# Shaping a nanobody against an S4 domain protein

An aspartate sits between two leucines in a surface loop, a negative charge with greasy neighbors. That is our landmark on today's target, an RNA-binding S4 domain-containing protein from Parvularcula, of which our sequence may be just one domain. Every structure and binding outcome here is a prediction from modeled complexes, not a measurement.

Here is the target: MSEGEESARLDKWLWAVRIFKTRALAAKIISGKSPRIARNGQTLRTDKPGFKLRIGDQVTVMRGKELFVLEVLDLPGRRVSAPEAQSCYINHAEGEESHARPSTEQPTR

And here is the starting nanobody: DVQLVESGGGVVQPGGSLRLSCVASGYTSGIRVMGWYRQAPGKEREKVAHITYNGRTYYADSAKGRFTISRDESKNTVYLQMNSLRPEDTAAYYCRALSGPIGRSYWGQGTLVTVSS

The two are predicted to dock like this:
């Protein structure tokens, strides 16, 4: 049986998908930097490491100088391997070559 | 590089069904997620469903209970079974693949679905 959850703690998720090396570091960053969460067209900041994250949320967080804009795709119940972690989110802050949109706003036809 | 080709779109009456297919080719071993998005005229593109390499699925609220995403055993083809179609499902439907390790994203050219009476 898969370990899918309807929600997960933000600190646990950021650690589980390898954005931060430890859960304690994730919790410290959340408390100190108040990352943004976008959900259902609304954006809020949270300083709560236990904020309940859901699939479909977008998390904006800094790791040092590196910006992450993470669309949540899955909520693993444990820290996963690097390949599995890449299946759990899309990082919209990646460079042009990794997520560049076509020159038109939408594909034709 | 990964190429995605969608098929299965068409015109159908409300309440009808369609099955979309997306075939991935090229360097497919790195694909970790495949999914379907749609864009109606004048609207922003929205996620419909995705399936991860380990088989976990996700559906947008608008799709739950009516649409089913699946993949073949080779994991190079994904399907979207769309049942109980409504006029608001009219859109261009796009296949998307997310490849690792850098998280590159690839899009198909789209297939048009029109639901009208």
């Amino acid at each position: 049986m898969s370990e899918g959850e309807e929600s997960a703690r933000l600190d646990k998720w950021l650690w589980a998908v390898r954005i931060f090396k430890t859960r304690a570091l994730a919790a410290k960053i959340i408390s100190g930097k108040s990352p943004r969460i976008a959900r259902n067209g609304q954006t809020l900041r949270t300083d709560k490491p236990g904020f309940k994250l859901r699939i479909g949320d977008q998390v904006t967080v800094m790791r040092g100088k590196e910006l992450f804009v993470l669309e949540v795709l899955d909520l693993p119940g444990r820290r996963v391997s690097a390949p599995e972690a890449q299946s759990c989110y899309i990082n919209h802050a990646e460079g042009e070559e990794s997520h560049a949109r076509p020159s038109t706003e939408q594909p034709t036809r | 590089d990964v190429q995605l080709v969608e098929s299965g779109g068409g015109v159908v009456q409300p309440g009808g069904s369609l099955r979309l297919s997306c075939v991935a080719s090229g360097y497919t071993s790195g694909i970790r997620v495949m999914g379907w998005y749609r864009q109606a005229p004048g609207k922003e593109r929205e996620k419909v469903a995705h399936i991860t390499y380990n088989g976990r699925t996700y559906y947008a609220d608008s799709a739950k209970g009516r649409f089913t995403i699946s993949r073949d055993e080779s994991k190079n083809t994904v399907y979207l079974q769309m049942n109980s179609l409504r006029p608001e499902d009219t859109a261009a439907y796009y296949c998307r693949a997310l490849s690792g390790p850098i998280g590159r994203s690839y899009w198909g050219q789209g297939t048009l679905v029109t639901v009208s009476s």

We number each chain sequentially, without an antibody numbering scheme. Our landmark is the target's Asp74, which starts out in a salt bridge with the binder's Arg56. Next door, the binder's His50 holds the target's Leu73, while its third binding loop, CDR3, reaches Gln86 and Ile90. A script picks the swaps, always working from the best design so far.

## 1. Positions 54, 101 and 105

We try asparagine 54 to tyrosine, proline 101 to valine and serine 105 to glutamate, and predicted binding rises.

In CDR2, Asn54 has no steady partner, whereas the larger Tyr54 lies against the target's Glu84. In CDR3, Val101 gives up proline's backbone hydrogen bond to the target's Gln86, and Glu105 brushes Ile90 and His92. The binder also moves, gaining contact with the target's Met1 and a salt bridge to Glu84, but losing one to Glu71. We can't credit any one swap, and all three carry forward.

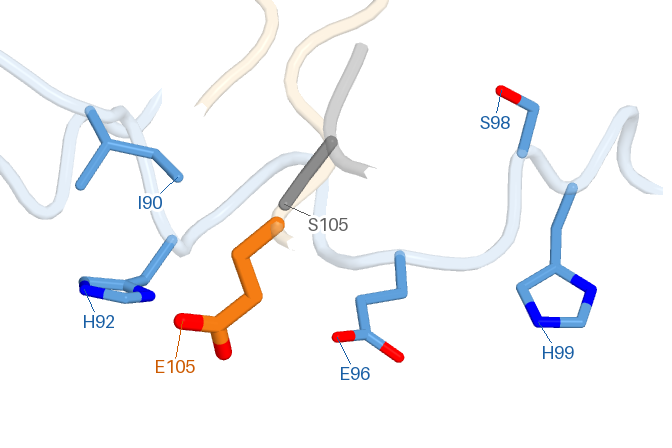
Serine 105 to glutamate near Ile90 and His92, with the old side chain gray, the new one orange and target residues blue. Here and below, any dashes link polar atoms that lie close in one sampled model; the discussion ignores those that don't recur across predictions.

## 2. Positions 58, 59 and 96

The variant with tyrosine 58 to arginine, tyrosine 59 to methionine and arginine 96 to isoleucine is expected to be far less able to bind.

No reliable binding arrangement emerges, so consider what we remove. Tyr58 rests against the target's Gly4, Ile55 and Asp74, hydrogen bonding to Asp74 and the Leu75 backbone. Tyr59 touches the target's Glu3, and Arg96 pairs with Glu71, a salt bridge isoleucine cannot make. Any of these losses could matter. We discard the variant.

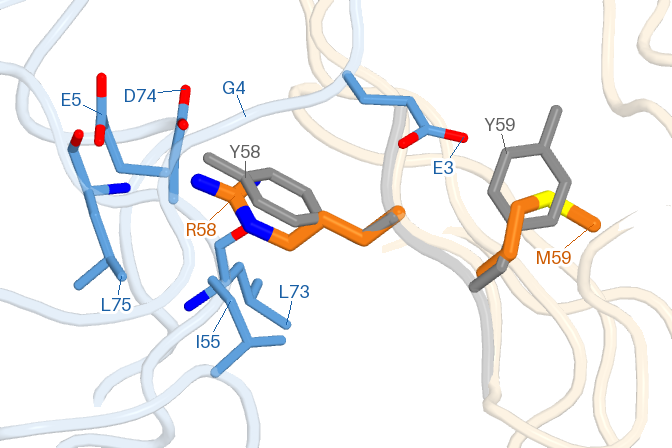
Tyrosine 58 to arginine and tyrosine 59 to methionine, laid onto the earlier pose near the target's Glu3, Ile55 and Asp74.

## 3. Position 103

Carrying glycine 103 to glutamine, the binder is predicted to improve on the best design so far.

Glycine, with no side chain, only skims the target. Gln103 hydrogen bonds to the backbone of the target's Gln86, Tyr89 and Asn91, and nestles against Tyr89 and Ile90. Its amide can both donate and accept hydrogen bonds, which likely suits this exposed backbone. The binder resettles and its Val33 leaves the target's Ser87, but this lone swap earns the credit. We keep it.

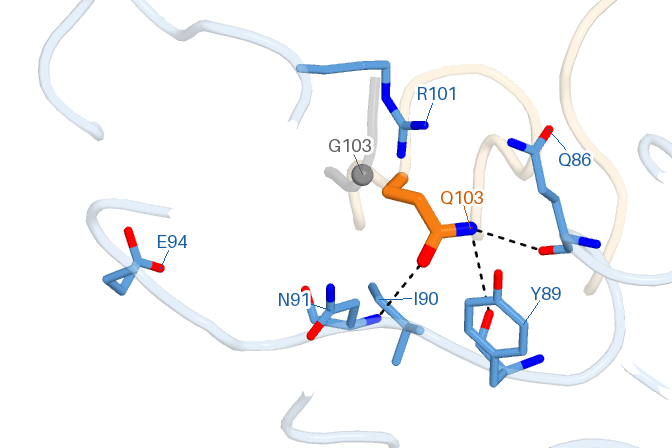
Glycine 103 to glutamine beside the target's Gln86, Tyr89, Ile90 and Asn91.

## 4. Positions 55 and 56

Together, glycine 55 to tyrosine and arginine 56 to phenylalanine appear, in the model, to impair binding severely.

Beforehand, Gly55 grazes the target's Ser2, and Arg56 lies along Gly4 and forms its salt bridge with Asp74. Phenylalanine cannot answer that charge, and a ring replacing glycine may strain the CDR2 turn. These remain guesses, because the variant finds no convincing pose. Neither swap stays.

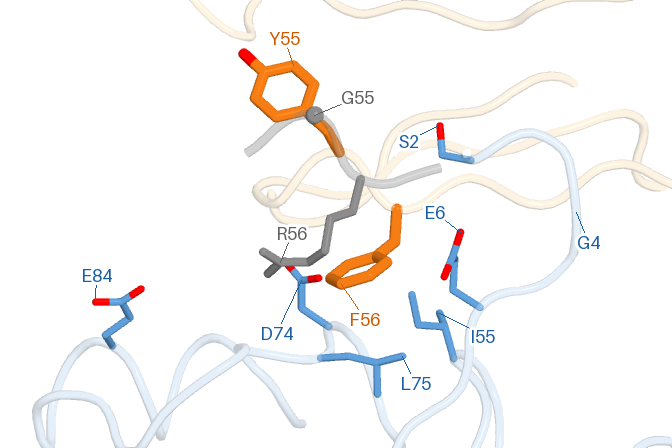
Glycine 55 to tyrosine and arginine 56 to phenylalanine near the target's Ser2, Gly4 and Asp74.

## 5. Position 101

We try valine 101 to isoleucine, and computed binding holds about steady.

Both side chains just brush the target's Gln86, so the extra carbon seems to find nothing to grip. Valine stays.

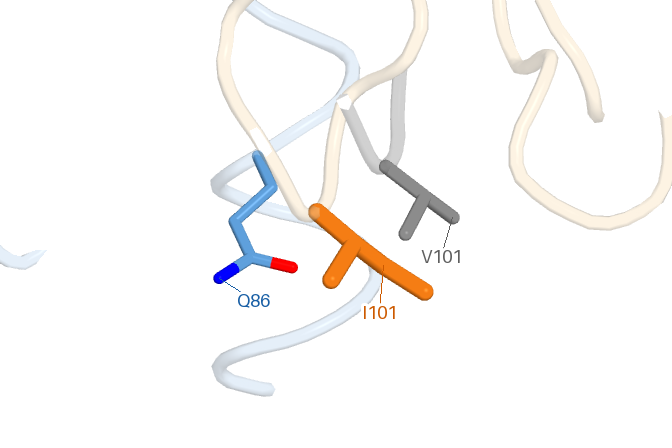
Valine 101 to isoleucine beside the target's Gln86.

## 6. Positions 57, 100 and 103

Threonine 57 to valine, glycine 100 to histidine and glutamine 103 to aspartate are predicted to leave the binder less able to bind.

The pose changes. Val57 keeps threonine's backbone hydrogen bonds with the target's Ser2 and Gly4 and adds contact with Met1 and Glu3, while His100 leans more fully on Gln86. But Asp103 loses glutamine's hydrogen bonds and puts a negative charge near the target's Glu94. That is the likeliest culprit, though it isn't tested alone. We keep none of these.

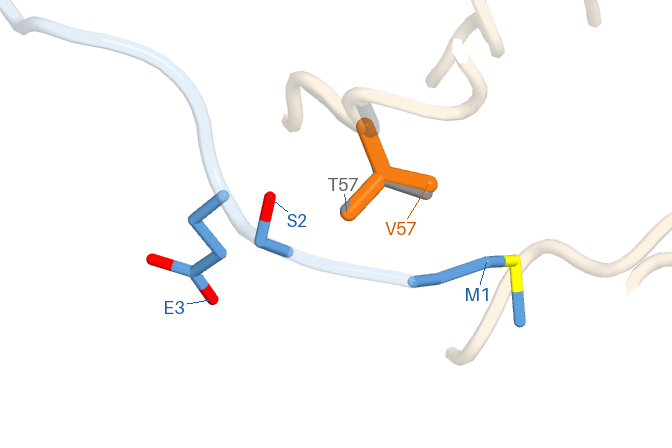
Threonine 57 to valine near the target's Met1, Ser2 and Glu3, with the old binder laid onto the new pose.

## 7. Positions 50, 53 and 55

With histidine 50 to threonine, tyrosine 53 to histidine and glycine 55 to threonine, modeled binding falls far below the best design so far.

His50 both covers the target's Leu73 and hydrogen bonds to its backbone; the shorter Thr50 only grazes Ile55. His53 loses tyrosine's faint touch on the target's Ser87. Thr55 gains contact with the target's Met1 and Ser2, and the binder's Lys47 reaches Ile55, but these apparently cannot compensate. We set the variant aside.

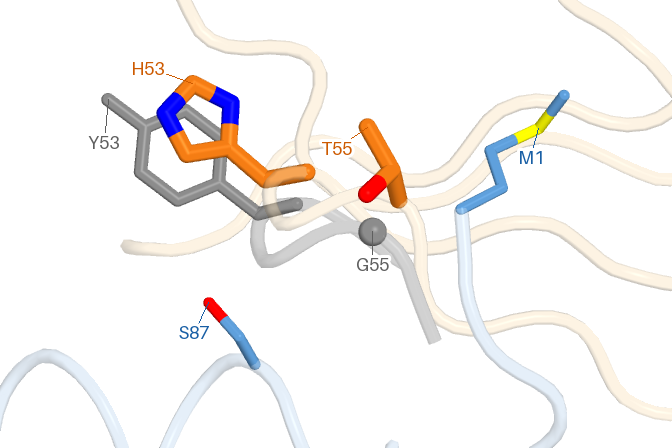
Glycine 55 to threonine and tyrosine 53 to histidine, with the target's Met1 and Ser87.

## 8. Positions 98 and 102

Leucine 98 to lysine with isoleucine 102 to leucine appears to do major harm to predicted binding.

Leu98 sits against the target's Ile90, one hydrophobic side chain on another, while Ile102 has no lasting target contact. Putting a charge against Ile90 is the natural suspect, but the variant yields no trustworthy pose in which to check. Both swaps are dropped.

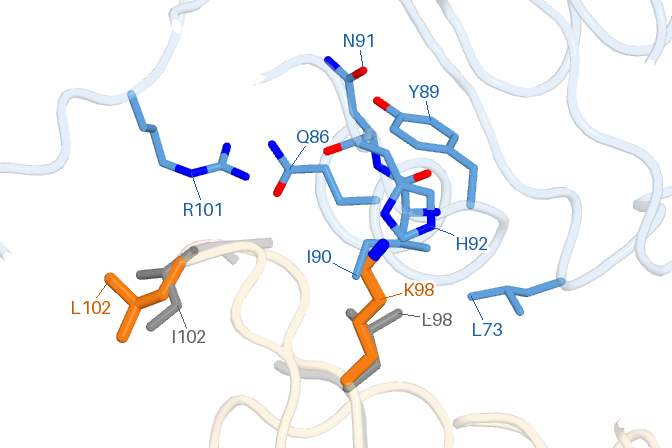
Leucine 98 to lysine and isoleucine 102 to leucine, laid onto the earlier pose near the target's Leu73 and Ile90.

## 9. Position 53

We try tyrosine 53 to arginine, and binding drops sharply in the model.

Tyr53 hardly reaches the target's Ser87, and Arg53 has no steady partner, so direct contacts don't explain this. The binder does shift: Val33 gains the target's Leu73, but Thr52 leaves Asp74, and Arg56 and Tyr58 leave Gly4. Perhaps the tyrosine helps hold CDR2 in shape. We retain it.

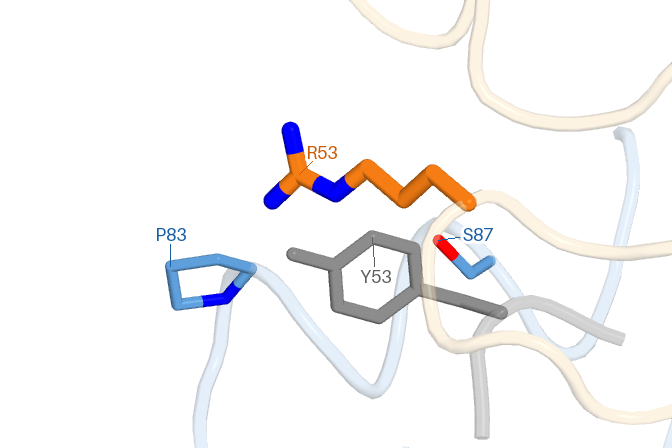
Tyrosine 53 to arginine near the target's Pro83 and Ser87.

## 10. Position 101

The valine 101 to tyrosine variant is expected to be about as able to bind as the best design so far.

Even this large ring only skims the target's Gln86. With isoleucine behaving likewise, the position seems to lie at the tolerant rim of the interface. We stay with valine.

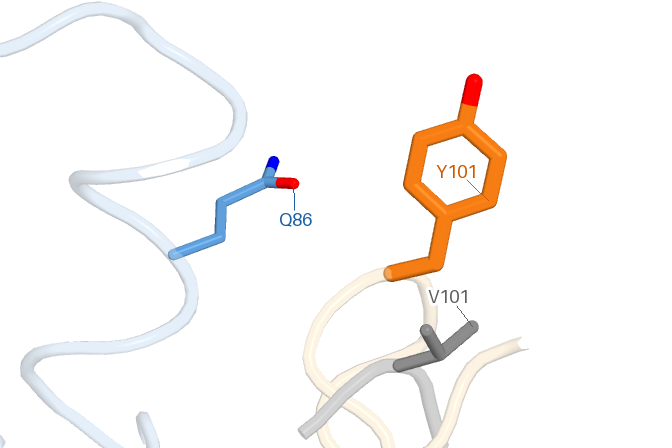
Valine 101 to tyrosine beside the target's Gln86.

## 11. Positions 59 and 100

Carrying tyrosine 59 to serine and glycine 100 to aspartate, the binder is greatly impaired in predicted binding.

Ser59 loses a light touch on the target's Glu3, and Asp100 brushes Gln86 just as glycine does. The pose moves, but such small contact changes don't account for the drop. Lost loop flexibility or support is possible. Neither swap carries forward.

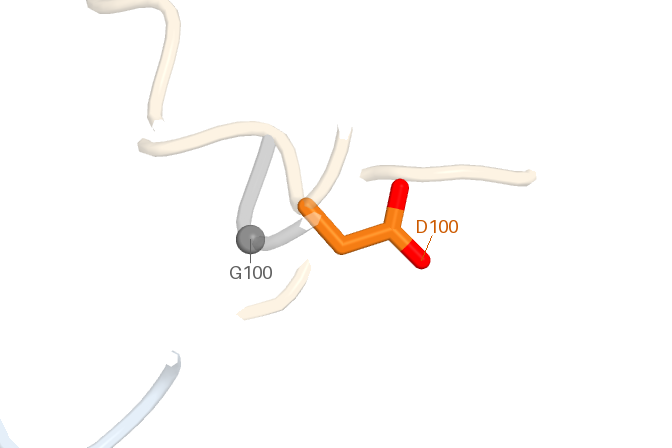
Glycine 100 to aspartate, with the old binder laid onto the new pose and no target residue close enough to draw.

## 12. Positions 32 and 98

Arginine 32 to serine with leucine 98 to isoleucine appears to improve modeled binding.

In CDR1, Ser32 gives up arginine's hydrogen bond to the target's Ser87 but stays against it. As the binder adjusts, Ile98 reaches the target's Leu73 as well as Ile90, which leucine already touches. Bridging these hydrophobic side chains plausibly helps, although we can't separate the swaps. We keep both.

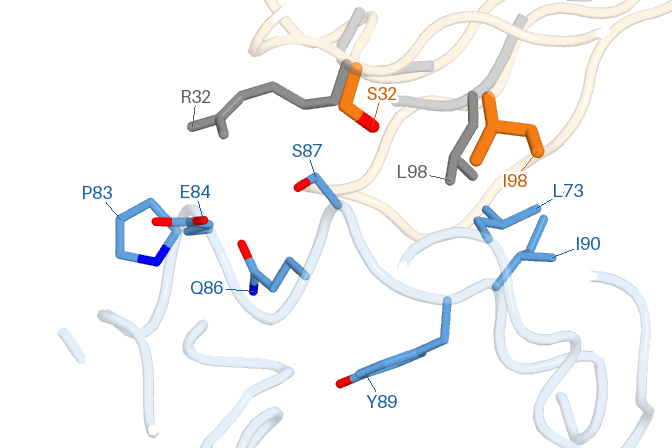
Leucine 98 to isoleucine and arginine 32 to serine near the target's Leu73, Ser87 and Ile90.

## 13. Positions 56, 59 and 100

We try arginine 56 to asparagine, tyrosine 59 to leucine and glycine 100 to glutamine, and predicted binding drops.

Asn56 trades the salt bridge with the target's Asp74 for neutral hydrogen bonds to Asp74 and Ser2. Leu59 loses the slight contact with the target's Glu3, while Gln100 settles against Gln86 and Ser87. In the altered pose, the binder's Gln103 also loses its bond to the Tyr89 backbone. The lost charge pairing may contribute. We pass on all three swaps.

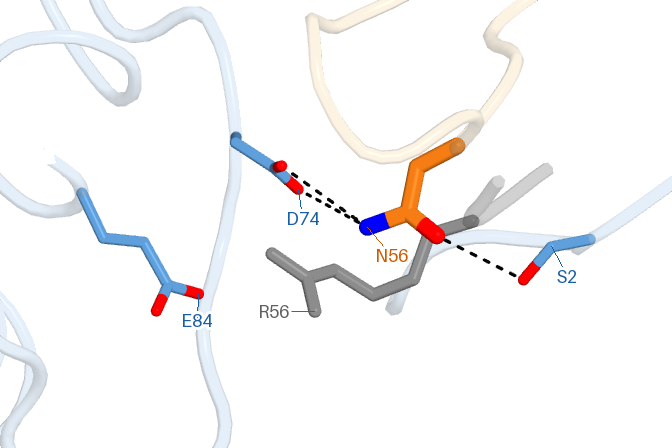
Arginine 56 to asparagine near the target's Ser2, Asp74 and Glu84.

## 14. Positions 50 and 54

The variant with histidine 50 to tyrosine and tyrosine 54 to threonine is predicted to be much less able to bind.

Tyr50 hydrogen bonds to the target's Glu71 but abandons Leu73. Thr54 leaves the target's Glu84 and only grazes Asp74. The displaced binder finds new hydrogen bonds to the target backbone, yet its Tyr58 loses Asp74 and its Glu105 loses Ile90. Both a smaller and a larger replacement have now lost Leu73, suggesting histidine fits particularly well. We discard the variant.

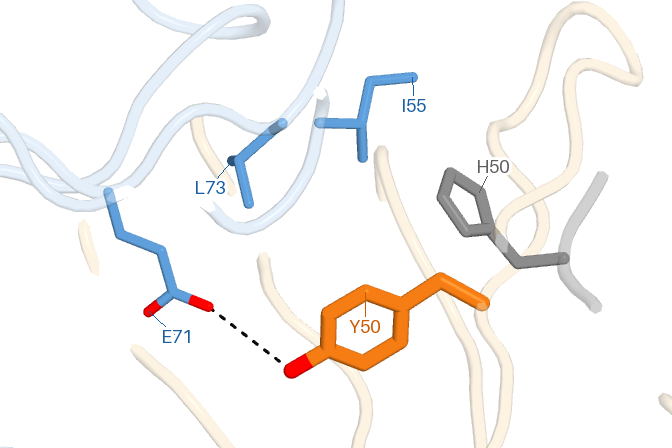
Histidine 50 to tyrosine among the target's Ile55, Glu71 and Leu73.

## 15. Positions 54, 58 and 59

With tyrosine 54 to leucine, tyrosine 58 to serine and tyrosine 59 to tryptophan, the binder is computed to fall well short of the best design so far.

The pose shifts, with Leu54 off the target's Glu84 and Trp59 off Glu3. Ser58 still touches the target's Ile55 but loses Asp74, presumably because its hydroxyl lacks tyrosine's reach. The tyrosines stay.

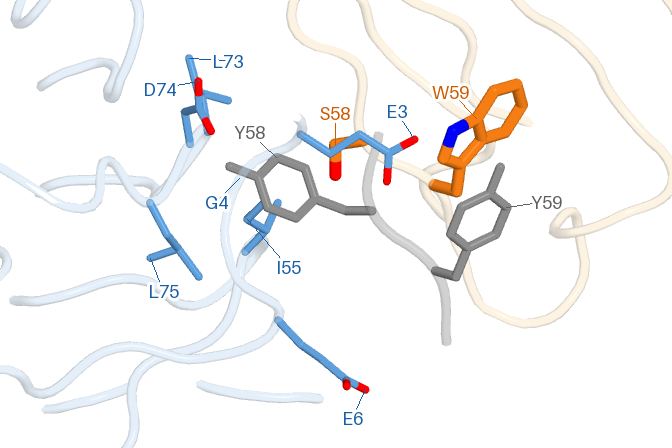
Tyrosine 58 to serine and tyrosine 59 to tryptophan near the target's Glu3, Ile55 and Asp74.

## 16. Positions 58 and 59

Tyrosine 58 to tryptophan with tyrosine 59 to glycine appears to weaken predicted binding greatly.

Trp58 keeps the target's Ile55 but loses Asp74, so an aromatic ring alone seems insufficient. Gly59 loses the brush with the target's Glu3. As the binder moves, its Gln103 lets go of the Tyr89 backbone and its Glu105 leaves Ile90. We keep neither swap.

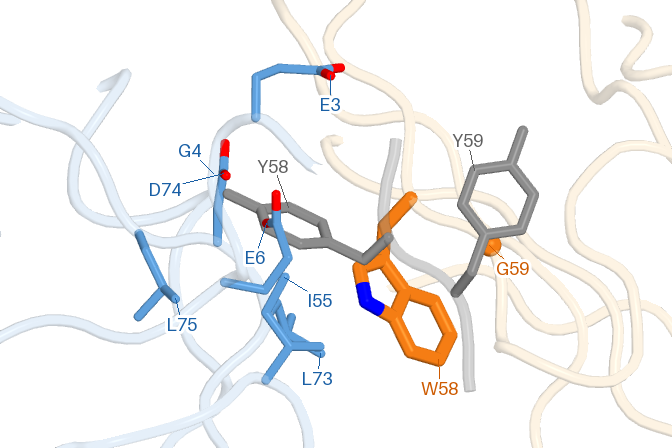
Tyrosine 58 to tryptophan and tyrosine 59 to glycine near the target's Glu3, Ile55 and Asp74.

## What this target wants

Our best design is variant 12, carrying Ser32, Tyr54, Ile98, Val101, Gln103 and Glu105. It has a confidently modeled interface and is predicted to bind far better than the start.

Here is its sequence: DVQLVESGGGVVQPGGSLRLSCVASGYTSGISVMGWYRQAPGKEREKVAHITYYGRTYYADSAKGRFTISRDESKNTVYLQMNSLRPEDTAAYYCRAISGVIQREYWGQGTLVTVSS

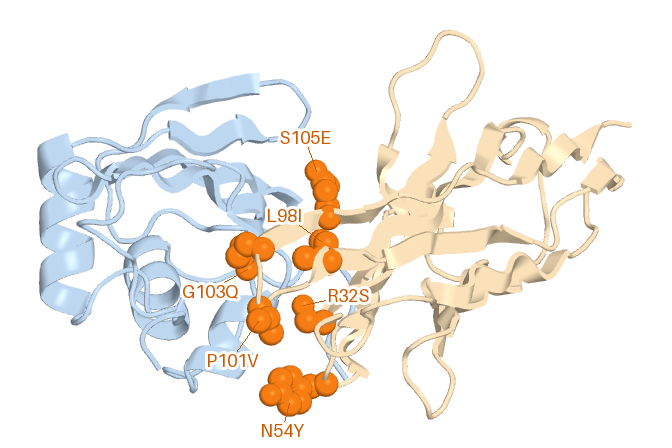
The final complex, with the target pale blue, the binder pale orange and side chains changed from the start as orange spheres.

Around the target's Asp74, the predictions favor a positive Arg56 and a Tyr58 that offers a hydrogen bond while resting on Ile55. They favor His50 at the target's Leu73, a hydrophobic Ile98 spanning Leu73 and Ile90, Tyr54 against Glu84 and a positive Arg96 opposite Glu71. Most of these preferences are inferred from combined swaps. The cleanest gain comes from the neutral amide of Gln103, reaching the target backbone at Gln86, Tyr89 and Asn91.

Position 101 tolerates valine, isoleucine or tyrosine. The predictions argue against arginine at 53 and, less directly, against lysine at 98, aspartate at 103 and replacing Gly55, Tyr59 or Gly100. Above all, they favor preserving the hold on the target's Leu73 and Asp74 while CDR3 engages the stretch around Ile90.